# Antibody Fv variants against holo-[acyl-carrier-protein] synthase

This site on holo-[acyl-carrier-protein] synthase from Neisseria meningitidis serogroup C posed a problem of mixed chemistry. Its helices and strands presented acidic and basic side chains among leucines, prolines and aromatic rings, so a binder had to cover nonpolar surface without stranding nearby charges. Every structure and binding outcome here was computed, not measured.

Target sequence: MIYGIGTDIVSLKRIIRLNKKFGQAFAGRILTPEELLEFPQAGKPVNYLAKRFAAKEAFAKAVGTGIRGAVSFRNIGIGHDALGKPEFFYGPALSKWLEEQGISRVSLSMSDEEDTVLAFVVAEK

Starting Fv: VH: QVQLVQSGAEVKKPGASVKVSCKASGYTSTVLYIHWVRQAPGQGLEWMGYIDLHDGKAKYNEKFKGKATMTSDTSASTAYMELSSLRSDDTAVYYCARLFYDNELLQAYWGQGTTVTVSS VL: DIVMTQSPSTLSASVGDRVTITCKASQSISTLLAWYQQKPGKAPKLLISDATSLQSGVPSRFSGSGSGTEFTLTISSLQPDDFATYFCQQLLRAPATFGQGTKLEIK

In silico complex, binder last:
Amino acid sequence: MIYGIGTDIVSLKRIIRLNKKFGQAFAGRILTPEELLEFPQAGKPVNYLAKRFAAKEAFAKAVGTGIRGAVSFRNIGIGHDALGKPEFFYGPALSKWLEEQGISRVSLSMSDEEDTVLAFVVAEK
Amino acid sequence: QVQLVQSGAEVKKPGASVKVSCKASGYTSTVLYIHWVRQAPGQGLEWMGYIDLHDGKAKYNEKFKGKATMTSDTSASTAYMELSSLRSDDTAVYYCARLFYDNELLQAYWGQGTTVTVSS
Amino acid sequence: DIVMTQSPSTLSASVGDRVTITCKASQSISTLLAWYQQKPGKAPKLLISDATSLQSGVPSRFSGSGSGTEFTLTISSLQPDDFATYFCQQLLRAPATFGQGTKLEIK
């Protein structure tokens, strides 16, 4: 059964503005340790950030809290399965919180165009 | 809580290889990244890289490419690091570690270390 | 690679002293710096993350400050348990380099 859904649309211009406003601190605020260490070698750094930002915002909408508490940018990781499909990863506190809410699965789909990223998230109970 | 338990000390001859294991107990999340750190006797800490236990993909410090090979067994929640063509300057303690944020505070859990001694 | 340079390499001090250890990055790392304590034969222990955030269970006499390229670890009143080697580590980008270490010894 569906617990909630969330979507987020992010322009690359918005990511550029956030980078300009916060400088180096922006990536450090939204990326997990491993995402941050990987990020400098991404072929499209702004696009990399935009995808993570949109996915994590959509996650927060799907679970209904917004970014707060255990639902935080650096507690949510995005990776890919063997087929290249994007999927979420969590730290222990977020994993425990999801279990306590009865959320059994959270699915992610992303699409991007020249200057825009869309993330779509479904949380299941 | 996640605990990291490493395999025991190893004594090897030059030219041999060694495989160090790091088992994560209490692993229940969808992702577990394991970092590897080297410390030669009387020396500082060197970051060797990390491996994602879920998909087996590794990120290496360029210094250790060709020397170290990181692999994983996801079903056993275990990371491995193999050191090939051992030389005396590969003598060190090898640590595994996990880093993650919990309530906006970085957490770091370290294995107890595995001493690898390379001597003739 | 981002080079992390610690000073001093060795520091001799007495119980009760205030000590300061400095870590300098070859380029800005924002606040993405961790401080570790290591005692002989033991794994490193995280003291401070994100330059200033004190870990749970770490005594309040430890504090961190700095951003960009210069960072300090301060122990306000040295206790016998504090004699150890201290490392900084940058976590901005791979390789996640450590400083060379500062050995804090009894005077």

Binder residues are marked HC (heavy chain) or LC (light chain), and unmarked residues belong to the target. Numbering is sequential along each chain. Each variant was compared with the parent sequence, meaning the best design up to that point.

1. HC Tyr50Gln, HC His54Met, LC Leu92Val and LC Arg93Leu were assessed together; the predicted verdict was strongly detrimental. No reliable binding arrangement emerged. In the parent, HC Tyr50 had contacted Glu34 and Leu37, HC His54 had hydrogen-bonded to Glu87, and LC Arg93 had rested on Pro40, while LC Leu92 only grazed the target. No single mutation could be blamed.

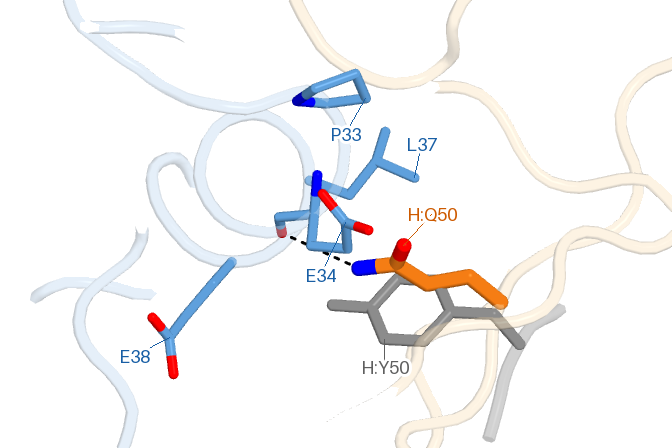
HC Tyr50Gln near Pro33, Glu34, Leu37 and Glu38, with the old side chain gray, the new one orange and target residues blue. Dashes in these pictures mark polar contacts in a single prediction; some don't hold up in repeat predictions, and the text doesn't count them.

2. The LC Ala94Gly variant probably engaged the target less strongly than the parent sequence did, according to the prediction. The methyl group that had lain against Leu37 gave way to a backbone hydrogen bond with that residue. Lost nonpolar contact or a more flexible loop may have outweighed the new bond.

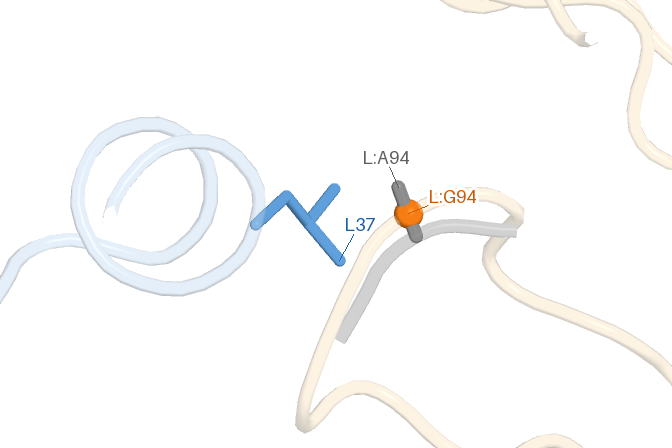
LC Ala94Gly beside Leu37.

3. HC Leu106His was predicted to be highly detrimental to binding. The leucine had only brushed Pro33, yet the variant could not be placed on the target with confidence. So small a contact did not explain the loss; the polar ring may have disturbed the binder's own packing.

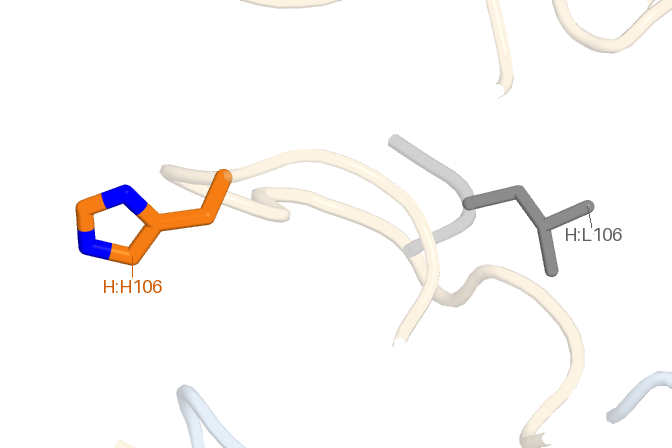
HC Leu106His, with the parent overlaid on the variant's pose and no target residue close enough to draw.

4. After HC Asp55Asn, the binder was predicted to hold the target more tightly than the parent sequence did. The aspartate had scarcely reached His80, whereas asparagine hydrogen-bonded to its backbone. An amide can donate a hydrogen bond that a carboxylate cannot, and removing a negative charge near Asp81 may also have helped. The mutation was carried forward.

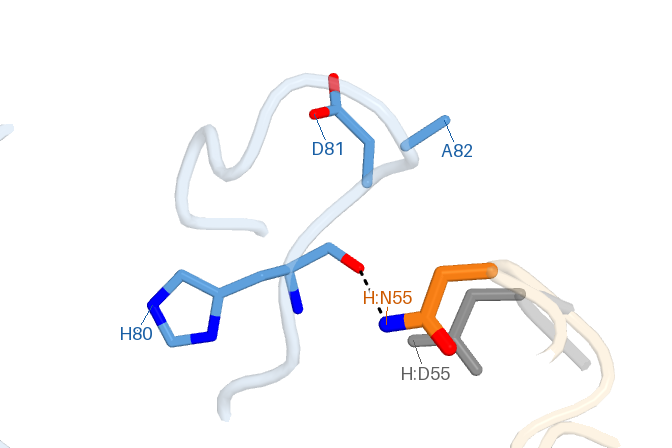
HC Asp55Asn beside His80, Asp81 and Ala82.

5. For HC Leu99Val, the computed verdict was inconsequential. Both side chains only skimmed Pro33 and Glu34, so shortening the residue apparently cost little. Leucine was retained.

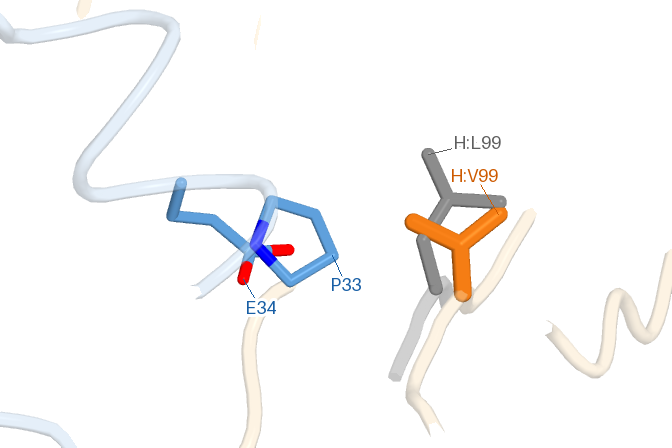
HC Leu99Val beside Pro33 and Glu34.

6. The HC His54Lys variant was modelled as engaging the target about as strongly as the parent sequence did. Histidine had touched Asp81 and hydrogen-bonded to Glu87, while lysine formed a salt bridge with Glu87. One polar interaction seemingly substituted for another, and the parent stayed unchanged.

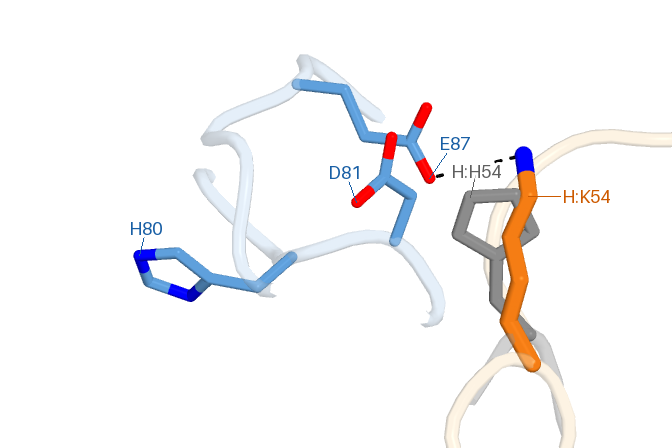
HC His54Lys beside His80, Asp81 and Glu87.

7. Applied to this binder, HC Tyr50Lys was predicted to be detrimental. The ring had covered Glu34 and Leu37. Lysine still met Leu37 and paired with Glu38, but the HC His35 hydrogen bond to Glu34 and the HC Glu104 salt bridge to Arg74 disappeared. The new charge pair apparently could not make up for the ring and these bonds.

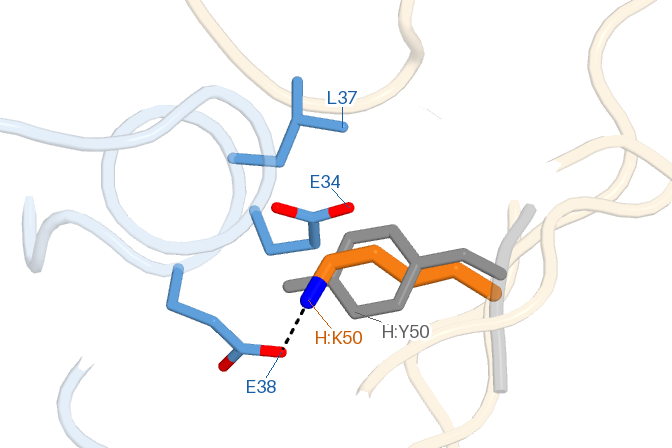
HC Tyr50Lys beside Glu34, Leu37 and Glu38.

8. After HC Tyr33His, the binder's predicted hold was looser than that of the parent sequence. Histidine kept the Glu34 contact and added one with Phe89, but nearby HC His35 again lost its hydrogen bond to Glu34. This suggested that tyrosine helped organize the residues around that glutamate.

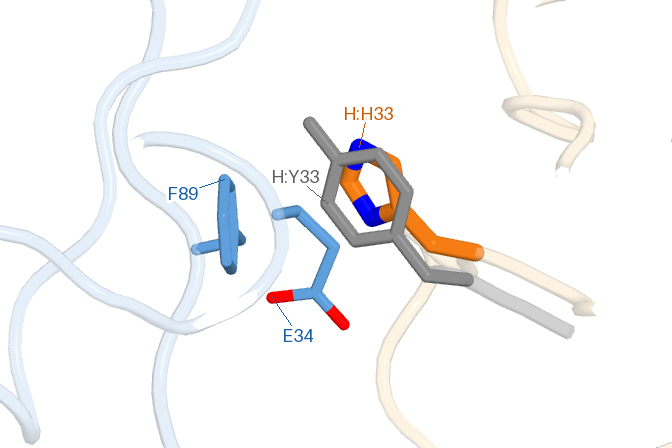
HC Tyr33His beside Glu34 and Phe89.

9. HC Thr28Ile, HC Tyr50Arg, HC His54Asn and LC Asp50Gln were assessed together; the predicted verdict was strongly detrimental. The modelled complex was too uncertain to assign contacts. HC Thr28 had been peripheral, but the other mutations removed the ring on Glu34 and Leu37, the histidine bonded to Glu87 and a charge paired with Arg74. Their effects could not be separated.

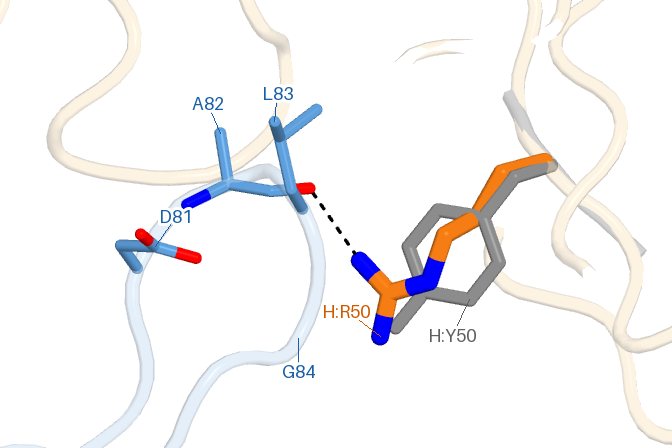
HC Tyr50Arg near Asp81, Ala82, Leu83 and Gly84, with the parent overlaid on the variant's pose.

10. The variant with HC His54Lys, HC Glu104Asp, LC Thr31Asp and LC Ala94Leu was predicted to engage the target slightly more strongly than the parent sequence did. HC Lys54 formed a salt bridge with Glu87, and HC Asp104 kept the Arg74 pairing while losing a hydrogen bond to Ser72. LC Leu94 settled against Leu37, which alanine had only grazed in this parent, and LC position 31 made no consistent contact before or after. Fuller coverage of Leu37 plausibly helped, but only HC His54Lys had been tried alone, with a neutral result. All four were carried forward.

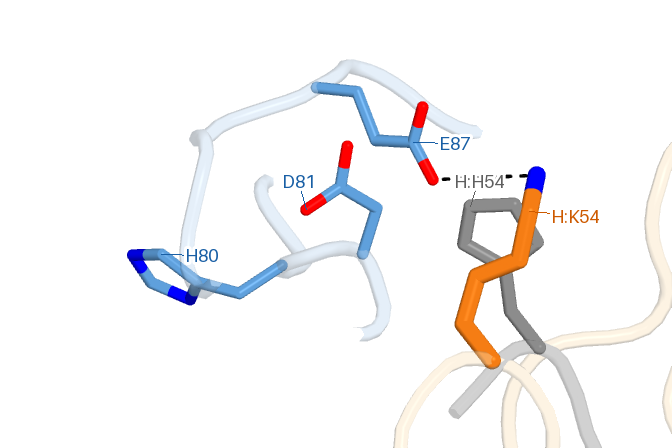
HC His54Lys near His80, Asp81 and Glu87.

11. Applied to the new parent, HC Leu99Val was predicted to be neutral for binding. Both residues lay against Pro33, again suggesting that either aliphatic side chain sufficed. Leucine stayed.

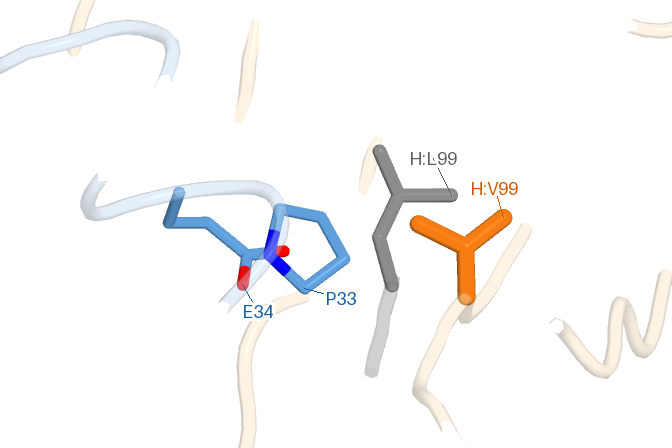
HC Leu99Val near Pro33 and Glu34.

12. After HC Asp102Ile, the binder was expected to hold the target far more loosely than the parent sequence did. Aspartate had touched Ala93 and hydrogen-bonded to its backbone. Isoleucine found no stable partner, and the binder shifted on the target. A branched, nonpolar side chain seemed poorly suited to this polar backbone site.

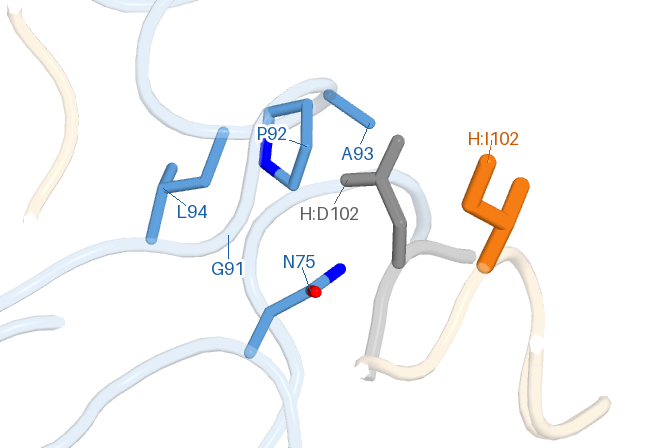
HC Asp102Ile beside Asn75, Gly91, Pro92, Ala93 and Leu94.

13. For LC Asp50Glu, the computed verdict was inconsequential. The longer acid kept the Arg74 salt bridge and also reached Arg29, but HC Asp102 lost its contacts with Ala93. Gains and losses may have cancelled, and the mutation was not kept.

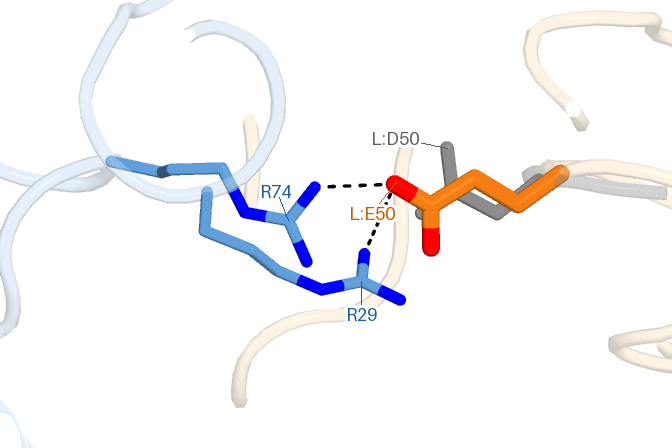
LC Asp50Glu beside Arg29 and Arg74.

14. The HC Asp102Glu variant was modelled as engaging the target about as strongly as the parent sequence did. Glutamate stayed against Ala93 without the backbone hydrogen bond. Set beside the isoleucine result, this suggested that polarity or charge mattered more than that particular bond. Aspartate was retained.

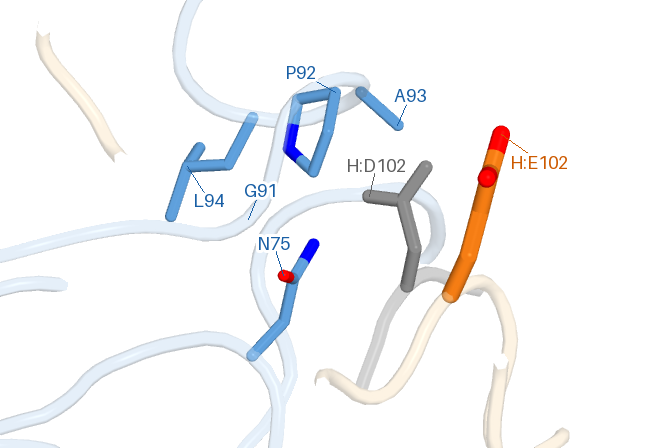
HC Asp102Glu beside Asn75, Gly91, Pro92, Ala93 and Leu94.

15. HC Leu32Val was predicted to be neutral for binding. The shorter side chain no longer reached Phe89, but neighbouring HC Val31 took up contact with the ring, perhaps compensating. The parent stayed unchanged.

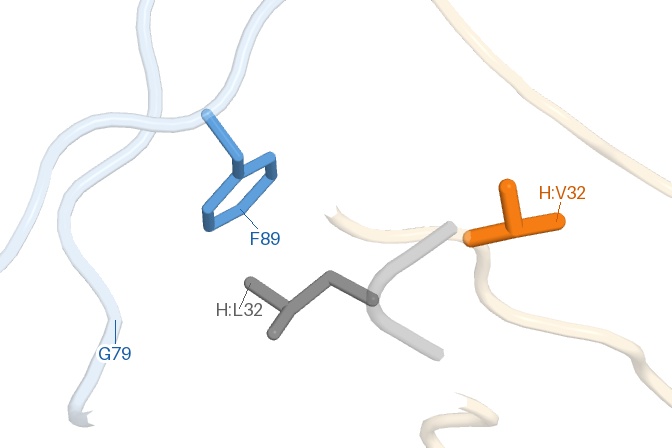
HC Leu32Val beside Gly79 and Phe89.

16. After HC Leu32Val, HC Asn103Asp, LC Arg93Gln and LC Ala96Trp, the binder's predicted hold was far looser than that of the parent sequence. No dependable model of the complex resulted. HC Leu32Val had been neutral alone, and HC Asn103 and LC Arg93 had made only glancing contacts. Tryptophan may have been too bulky where LC Ala96 met Leu37, though the charge changes could also have been responsible.

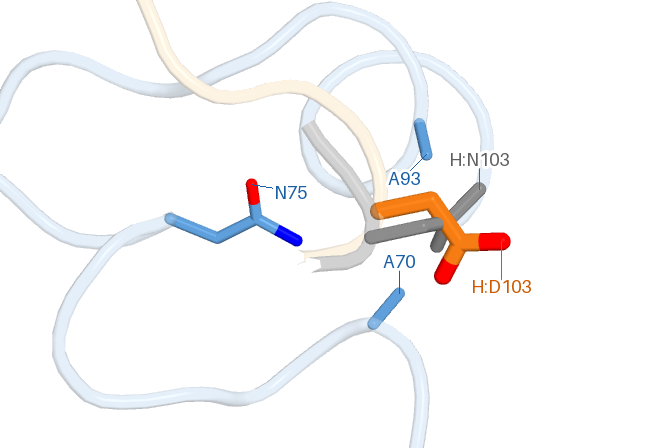
HC Asn103Asp near Ala70, Asn75 and Ala93.

17. For HC Leu32Arg, the predicted verdict was beneficial. Arginine preserved leucine's contact with Phe89 and added a salt bridge to Glu87 and a hydrogen bond to the His80 backbone. Its long side chain apparently supplied the packing while reaching polar partners unavailable to leucine or valine. The mutation was kept.

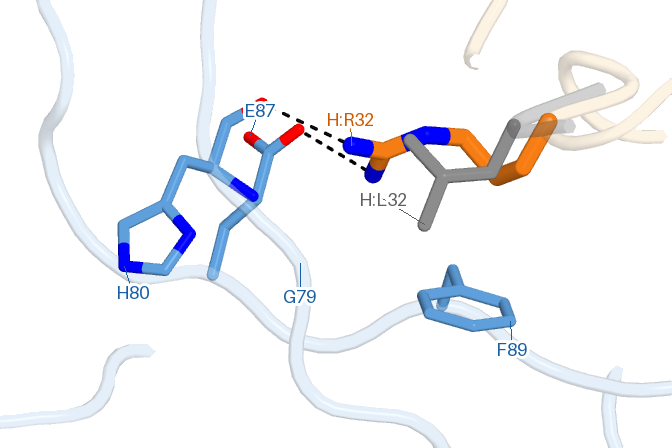
HC Leu32Arg beside Gly79, His80, Glu87 and Phe89.

The best design overall was variant 17, which was predicted to bind far better than the starting Fv. It carried HC Leu32Arg, HC His54Lys, HC Asp55Asn, HC Glu104Asp, LC Thr31Asp and LC Ala94Leu, and its interface was modelled with confidence.

Final Fv: VH: QVQLVQSGAEVKKPGASVKVSCKASGYTSTVRYIHWVRQAPGQGLEWMGYIDLKNGKAKYNEKFKGKATMTSDTSASTAYMELSSLRSDDTAVYYCARLFYDNDLLQAYWGQGTTVTVSS VL: DIVMTQSPSTLSASVGDRVTITCKASQSISDLLAWYQQKPGKAPKLLISDATSLQSGVPSRFSGSGSGTEFTLTISSLQPDDFATYFCQQLLRLPATFGQGTKLEIK

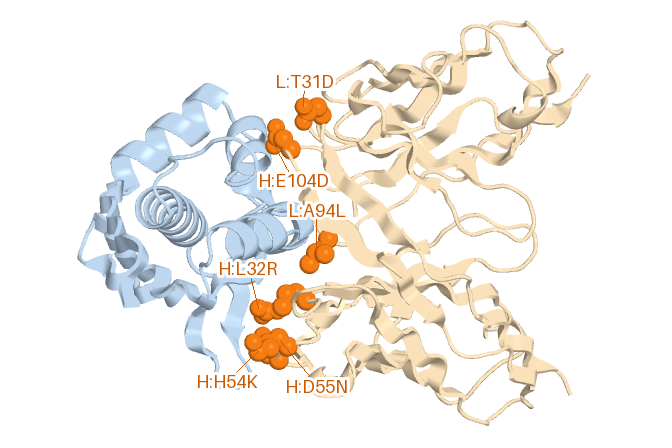
The final complex, with the target pale blue, the binder pale orange and side chains that differ from the start as orange spheres.

The predictions favored a binder that matched the target's charges patch by patch. Around Asp81 and Glu87, they favored a long basic side chain at HC 32 and a neutral hydrogen-bonding amide at HC 55, with histidine or lysine at HC 54. On the basic patch, acids at HC 104 and LC 50 paired with Arg74, and LC Asp31 reached Arg29 in the final model. Around Glu34 and Leu37, tyrosines were preferred at HC 33 and HC 50, with HC His35 bonded to the glutamate and nonpolar LC Leu94 and LC Ala96 against the leucine. HC Phe100 on Pro92 and HC Tyr101 on Pro33 and Arg74 also formed part of the interface but were never varied.

The predictions disfavored histidine at HC 33 or HC 106, lysine at HC 50, a nonpolar replacement for the acid at HC 102 and, less certainly, glycine at LC 94. An added salt bridge did not by itself ensure better predicted binding; the most favorable case came with existing packing preserved.